The target was a DUF3757 domain-containing protein from Pseudomonas.

Target sequence: MQKTLAASLAILTLALMGHAYGQDPVTIATCPAKDTITQEQMSDGGYSYKASGPAGGTWTGENEAATADYLQAVTFTSATYKDSTKAVICDYEGSGDAGIRLVLKAFQNWQAAQGTDWNGSSCENSVVNQCAFAYSTLAPAQ

Starting nanobody, numbered sequentially along the chain: QVQLVESGGGLVQVGGSLRLSCVVSGSDFSSHDVGWYRQAPGKRREMVADIDSDGDTNYAGSVKGRFTISRDNAKKTSYLQMNNVKPEDTGVYYCRLRRYRTYWGQGTQVTVSS

Here is the predicted structure of the unmutated complex.
């Protein structure tokens, strides 16, 4: 526990001593790492994608023009927060036409994490941790 | 083939206004998110404004209240209205189009003179 004590204590200290929000503890999350994304061929062509998300949610997306090779060809390029749906949008892009977008909605009290590349509601970086964000809860589906 | 052509850049005085246009060909446009990004020398390209296919808008804090993004799906065009410009708005402005992957325009230079 020594390697993580300082980081864990700093996170807990900030959550307890922070801006006195009086809300649920914040959780740090990122867009899914590419290795965790799975694909399934759709019946009318293209592929669907999913990955396990925070708080039991699921990142999902589809690309009607995709081939099986797209997932291997892409790297993370950006994250976006859309306030109207409380969604985080994760974009992965490769050479040619390769592209994948995953979405998870209903993040309550979203905030950019400290020390990241967020500029307002947009974050461009090839490393998912550089687009980490905080949230308090994920509202139930529906 | 998807192409994005920006226009409307140029020299503008501090406090002035400029309207940028991005005309898209080779896509249905209406199903895509559209964004405007800018890059100053020595800086990373940064988001300025975006408008998704539902018409929802986002703005960088530095331009909120001064810039307005819009889209005309019939003309396959996005506009960026830049009002009350500041020296820090100087840079190359790029149009971004995305549904599955990102397409960028070539950029248009905006120079704010004091």
């Amino acid at each position: 526990m020594q390697k993580t004590l300082a980081a864990s204590l700093a996170i807990l200290t900030l959550a307890l001593m922070g801006h006195a929000y009086g809300q649920d503890p914040v959780t740090i999350a990122t867009c899914p790492a590419k290795d965790t994304i799975t694909q399934e061929q759709m019946s009318d062509g293209g592929y669907s994608y999913k990955a396990s998300g925070p708080a039991g949610g699921t990142w999902t997306g589809e690309n009607e023009a995709a081939t099986a090779d797209y997932l291997q060809a892409v790297t993370f390029t950006s994250a976006t927060y859309k306030d109207s749906t409380k969604a985080v949008i994760c974009d992965y892009e490769g050479s040619g036409d390769a592209g994948i977008r995953l979405v998870l909605k209903a993040f309550q009290n979203w905030q950019a994490a400290q020390g990241t590349d967020w500029n307002g509601s947009s974050c461009e970086n090839s490393v998912v941790n550089q687009c980490a964000f905080a949230y308090s809860t994920l509202a139930p589906a529906q | 083939q998807v192409q994005l052509v920006e226009s409307g850049g140029g020299l503008v005085q501090v406090g002035g206004s400029l309207r940028l246009s991005c005309v898209v060909s080779g896509s249905d446009f209406s199903s895509h998110d559209v964004g405007w990004y800018r890059q100053a020398p020595g800086k990373r390209r940064e988001m300025v404004a975006d408008i998704d296919s539902d018409g929802d808008t986002n703005y960088a804090g530095s331009v909120k209240g001064r810039f307005t993004i819009s889209r005309d799906n019939a003309k396959k065009t996005s506009y960026l209205q830049m009002n009350n410009v500041k020296p820090e708005d100087t840079g190359v402005y790029y149009c971004r189009l995305r549904r599955y992957r990102t397409y960028w325009g070539q950029g248009t230079q905006v120079t704010v003179s004091s």

All structures and binding effects described here, however plausible, were computed rather than measured.

Asp52Gln + Asp56Pro + Arg96Lys was evaluated for its effect on binding, and the prediction was neutral. Salt bridges to target Lys82 and Glu93 and a hydrogen bond to target Ser84 disappeared. New hydrogen bonds from the binder's framework residue Arg44 may have compensated. The starting sequence remained the working design.

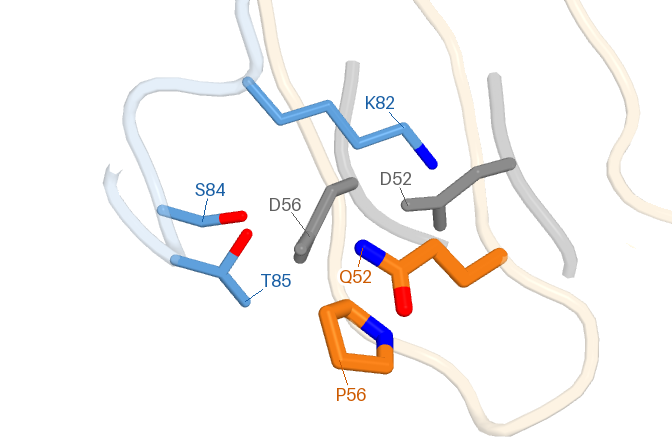
Asp52Gln + Asp56Pro near target Lys82 and Ser84, with old side chains gray, new ones orange and target residues blue. Only one of the repeated predictions is pictured each time, with dashes for its possible hydrogen bonds; the text follows the consensus of the predictions, so the two can differ.

With Asp52Glu + Tyr100Val + Arg101Asn swapped in, the nanobody ended up a far weaker predicted binder. It could not be placed reliably on the target. Shortening two side chains in the CDR3 loop may have cost the packing against target Asn63 and Asp97.

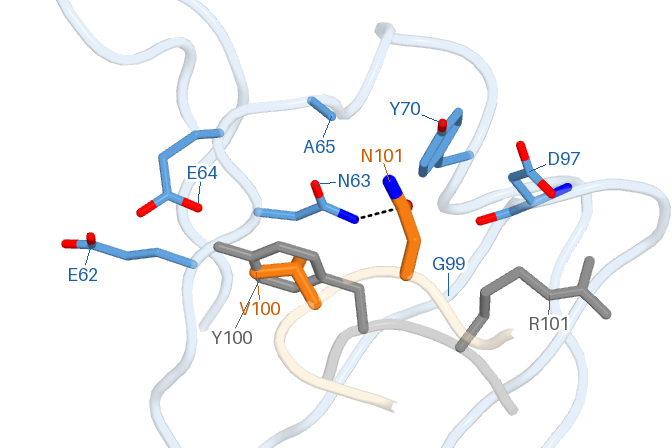
Tyr100Val + Arg101Asn near target Asn63, Glu64 and Asp97.

Once Arg96Glu + Arg98Tyr + Tyr100Phe was in the sequence, predicted affinity was much lower. No dependable complex emerged. The arginines had formed salt bridges with target Glu93 and Asp91, so lost charge pairing was a plausible cause.

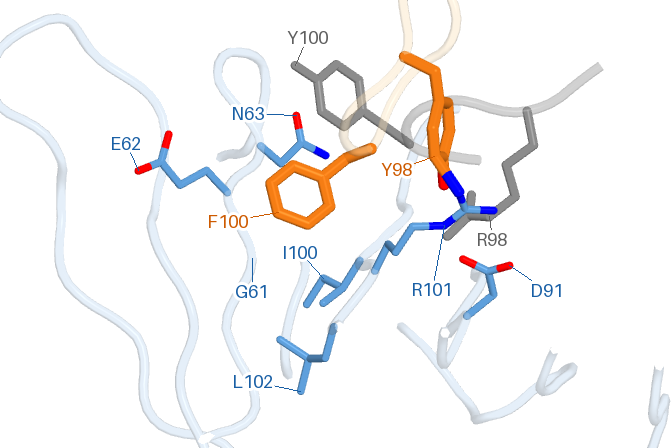
Arg98Tyr + Tyr100Phe near target Asn63, Asp91 and Arg101.

The predicted consequence of His32Ser + Arg98His + Thr102Pro was greatly strengthened binding, and this became the working design. Binder Arg98 had paired with target Asp91 but lay close to the positive target Arg101. Histidine hydrogen-bonded to the former and packed against the latter, possibly easing repulsion. Proline traded hydrogen bonds to target Glu93 for packing, while position 32 made no steady contact either way. The binder also shifted, losing contacts from Asp54 and Asp56 but engaging target Asp117, Asn119 and Glu124 through its framework arginines. No single substitution could be credited.

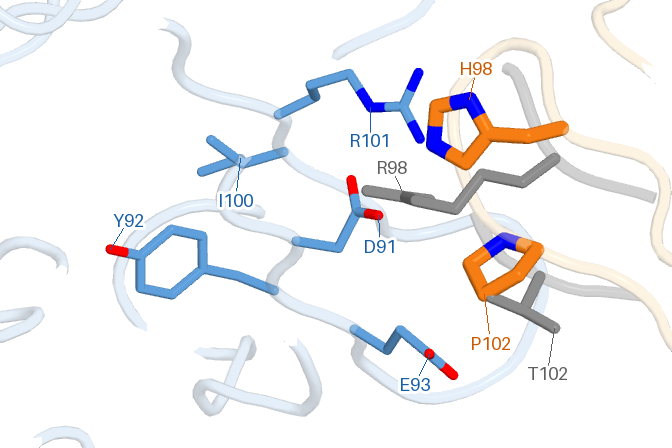
Arg98His + Thr102Pro near target Asp91, Glu93 and Arg101.

Tyr100Phe + Pro102Gln was assessed for its effect on binding, and the prediction was strongly unfavorable. Removing the tyrosine hydroxyl cost a hydrogen bond to target Glu64, but glutamine added hydrogen bonds to target Glu93. The contacts did not explain so large a decline.

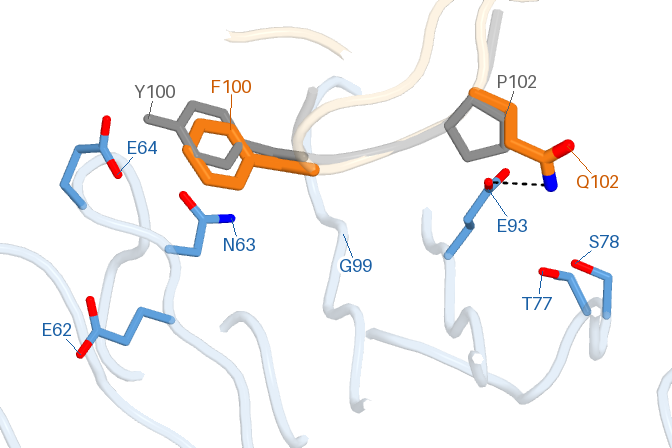
Tyr100Phe + Pro102Gln near target Asn63, Glu64 and Glu93.

Swapping in His98Arg + Tyr100Phe + Arg101Gly gave a much weaker predicted binder. Its placement was uncertain. Glycine could not supply binder Arg101's salt bridge to target Glu93, and arginine at 98 may have restored the repulsion from target Arg101.

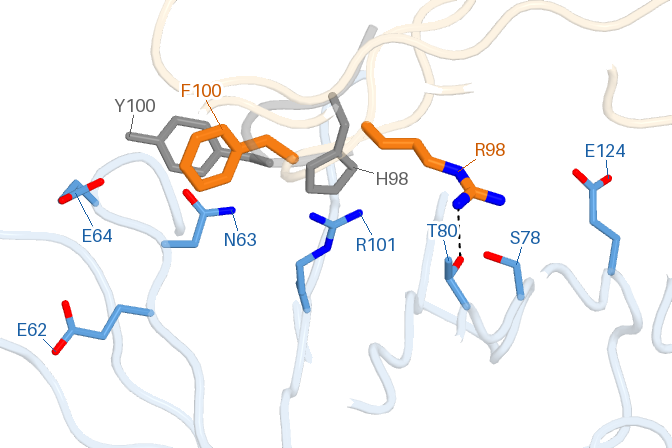
His98Arg + Tyr100Phe near target Asn63, Glu64 and Arg101.

With Tyr100Asp + Arg101Tyr + Tyr103Asp in the sequence, expected affinity fell sharply. No reliable binding geometry was found. The original residues had contacted target Glu64, Glu93 and Asp97, an acidic surface likely to repel two added carboxylates.

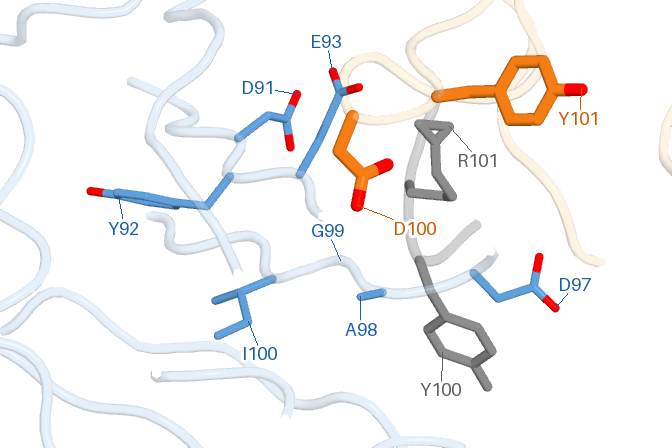
Tyr100Asp + Arg101Tyr laid onto the earlier pose, near target Glu93 and Asp97.

The computed result of Asp33Gln + Tyr100Phe was stronger binding, and both substitutions entered the working design. Glutamine replaced a salt bridge to target Arg101 with a hydrogen bond, and binder Asn58 gained a bond to the backbone of target Tyr81. Phenylalanine kept the ring's packing against target Asn63, Glu64 and Ala65. The hydroxyl thus appeared dispensable, which cast suspicion on Pro102Gln in the earlier pairing.

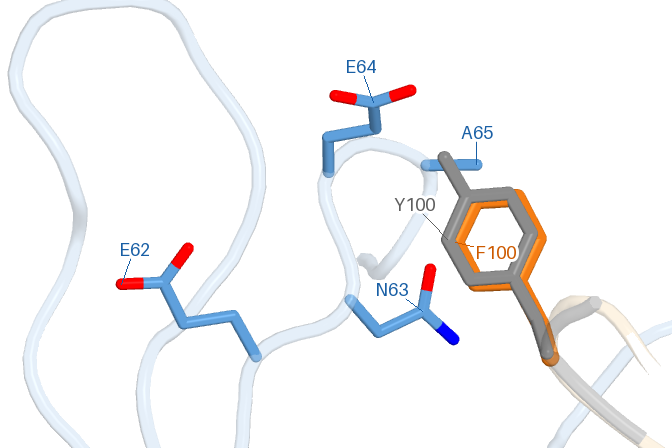
Tyr100Phe near target Asn63, Glu64 and Ala65.

Asp52Leu + His98Ala + Tyr103Phe was evaluated, and the binding prediction was strongly unfavorable. Each substitution removed a polar interaction: respectively, a salt bridge to target Lys82 and hydrogen bonds to target Asp91 and Asp97. The nonpolar replacements only grazed the surface, and gains elsewhere apparently fell short.

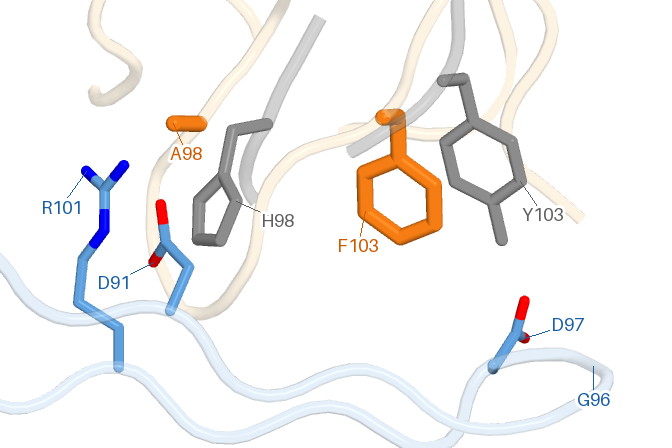
His98Ala + Tyr103Phe near target Asp91, Asp97 and Arg101.

With Arg96Glu + Phe100Val swapped in, the nanobody was predicted to bind far more weakly. Position 96 lost its salt bridge to target Asp91. Valine, smaller than the ring it replaced, reached target Asn63 but no longer Glu64 or Ala65.

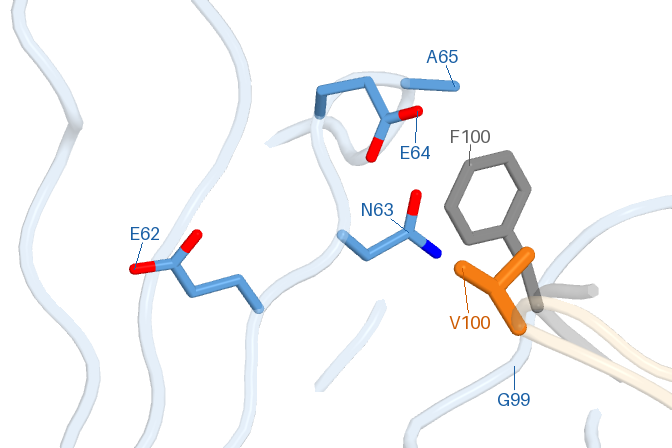
Phe100Val near target Asn63, Glu64 and Ala65.

Once Arg96Gln + Arg101Tyr + Pro102Asn was in place, predicted affinity was higher, and this became the working design. Salt bridges to target Asp91 and Glu93 were lost, but binder Asn102 hydrogen-bonded to both acids. The new tyrosine lay against target Glu93, Asp97 and Ala98, and glutamine removed a positive charge near target Arg101. Binder Asp50 also gained a salt bridge to target Lys82. Together, these changes suggested that neutral side chains could serve the acidic patch well.

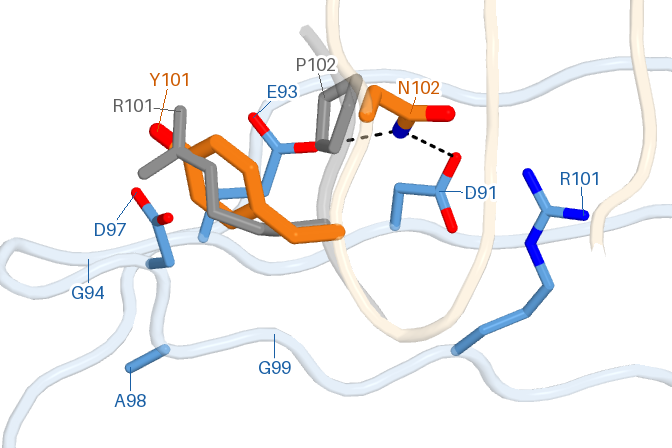
Arg101Tyr + Pro102Asn near target Asp91, Glu93 and Asp97.

The predicted consequence of Asn58Leu + Arg99Lys + Tyr101Asp was greatly weakened binding. The complex could not be modelled with confidence. Leucine lacked the amide of a residue that had hydrogen-bonded to target Asp83 and Ser84, and aspartate probably faced repulsion from target Glu93 and Asp97.

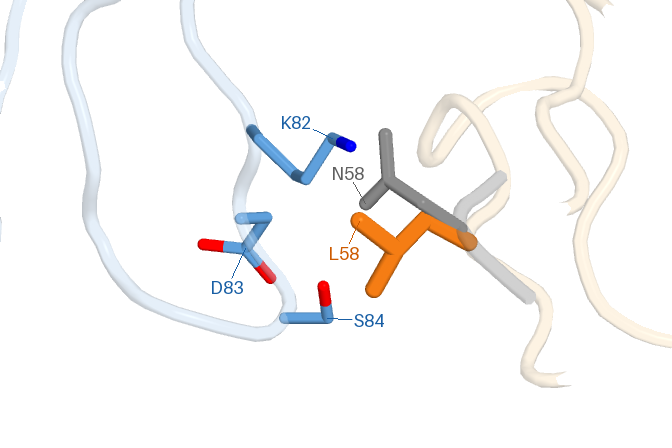
Asn58Leu laid onto the earlier pose, near target Lys82, Asp83 and Ser84.

Gln33Asp + His98Asp + Tyr101His was assessed, and its computed effect on binding was strongly unfavorable. The binder found no convincing placement. Two aspartates might have attracted target Arg101, but nearby target acids and the replacement of two packed rings may have mattered more.

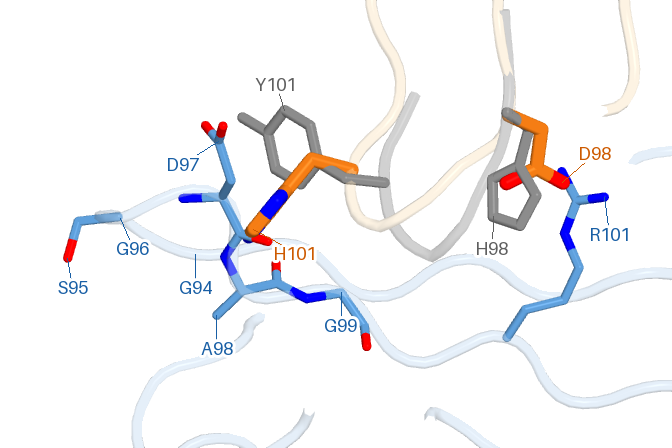
His98Asp + Tyr101His laid onto the earlier pose, near target Asp97 and Arg101.

Swapping in Gln33Asp + Arg99Asn + Asn102Gln left a far weaker predicted binder. Its contacts were uncertain. Neutral asparagine could not keep the salt bridge to target Glu64, and glutamine's extra methylene may have misaligned the hydrogen bonds to target Asp91 and Glu93.

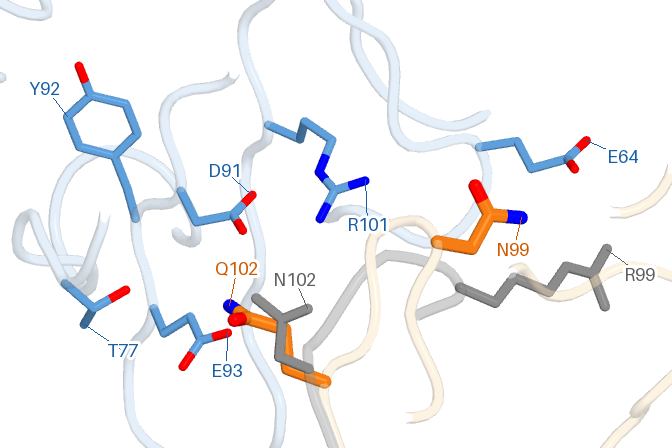
Arg99Asn + Asn102Gln laid onto the earlier pose, near target Glu64, Asp91 and Glu93.

Once Gln33Ala + Asn58Thr + Tyr101Gly was in the sequence, expected affinity was much lower. No trustworthy pose resulted. All three side chains shrank, presumably sacrificing hydrogen bonds to target Arg101 and Ser84 and packing around target Asp97.

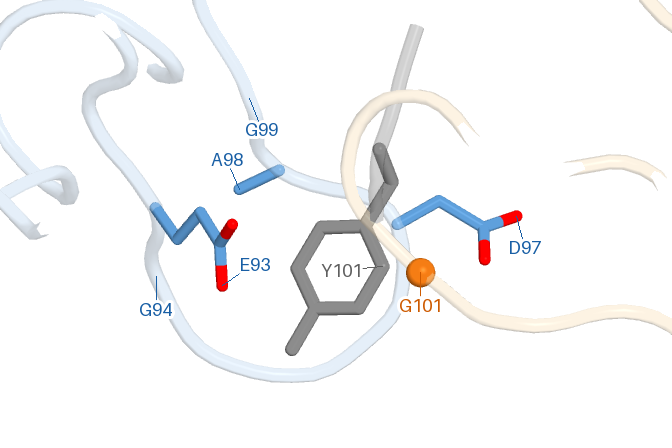
Tyr101Gly near target Glu93, Asp97 and Ala98.

The modelled result of Gln33Ile + Tyr101Ile + Asn102Leu was a large loss of binding. The bound arrangement was unresolved. Aliphatic side chains could not reproduce the amides' hydrogen bonds to target Arg101, Asp91 and Glu93, and probably suited this charged surface poorly.

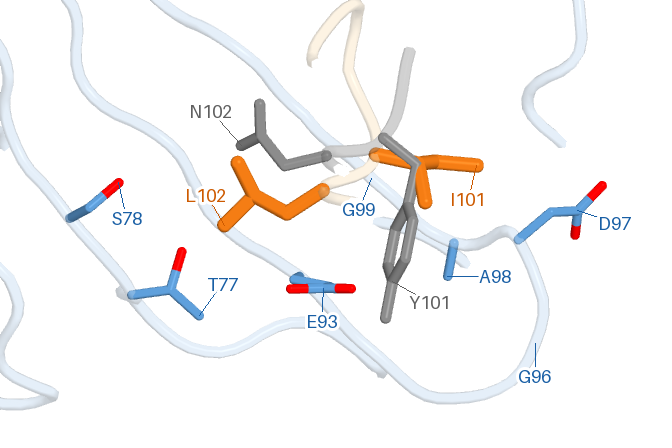
Tyr101Ile + Asn102Leu near target Glu93 and Asp97.

Asn58Tyr + His98Glu + Tyr103His was evaluated for binding, and the prediction was strongly unfavorable. The binder adopted a different pose, in which position 98 left target Arg101 and paired with target Lys82. That salt bridge apparently could not offset the lost hydrogen bonds to target Asp83, Ser84 and Asp97.

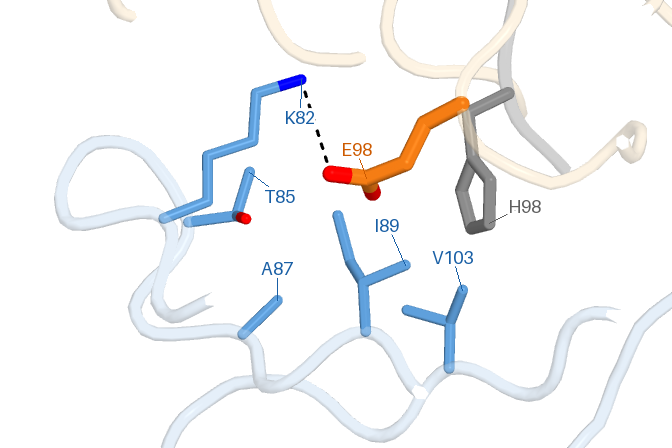
His98Glu near target Lys82, Ile89 and Val103, with the old binder laid onto the new pose.

With Phe100Gln + Asn102Lys swapped in, the nanobody ended up a much weaker predicted binder. It could not be positioned reliably. Although lysine complemented target Asp91 and Glu93 in charge, losing the short amide and the ring at 100 probably outweighed any attraction.

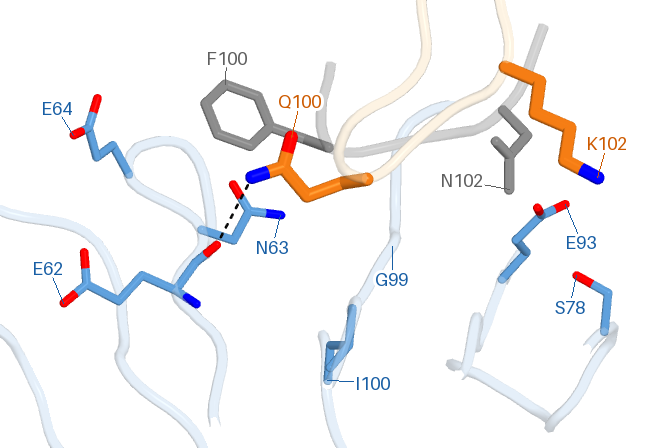
Phe100Gln + Asn102Lys near target Asn63, Glu64 and Glu93.

The best design overall carried His32Ser + Asp33Gln + Arg96Gln + Arg98His + Tyr100Phe + Arg101Tyr + Thr102Asn. It had a confidently modelled interface and was predicted to bind far better than the starting nanobody.

Final sequence: QVQLVESGGGLVQVGGSLRLSCVVSGSDFSSSQVGWYRQAPGKRREMVADIDSDGDTNYAGSVKGRFTISRDNAKKTSYLQMNNVKPEDTGVYYCQLHRFYNYWGQGTQVTVSS

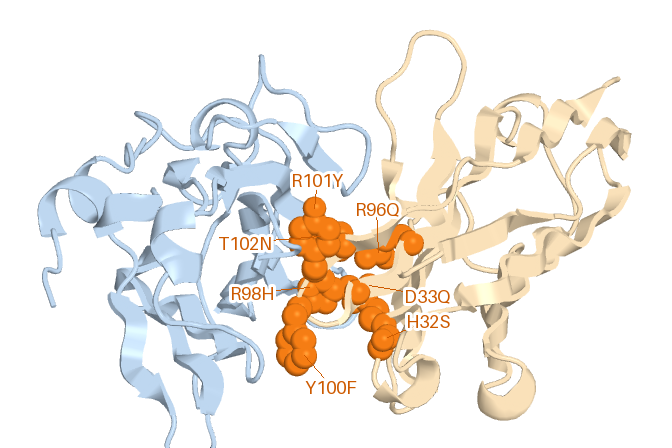
The final complex, with the target pale blue, the binder pale orange and side chains that differ from the start as orange spheres.

The predictions favored a largely neutral CDR3 of rings and amides against the target's acidic surface. Binder His98 met target Arg101, the aromatic Phe100 covered target Asn63 to Ala65, and the binder's Tyr101 and Tyr103 engaged target Asp97. The short amide of binder Asn102 bridged target Asp91 and Glu93, while binder Arg99 supplied a positive charge for target Glu64. Outside this loop, the binder offered amides at 33 and 58, Asp50 for target Lys82, and framework contacts from residues 44 to 47.

The predictions disfavored new acidic residues in CDR3, replacement of His98, nonaromatic residues at 100, small or aliphatic residues at 101, longer side chains at 102, and nonpolar replacements for hydrogen-bonding groups, the hydroxyl at 100 and the interim proline at 102 excepted. Because every design combined substitutions, each of these preferences remained an inference.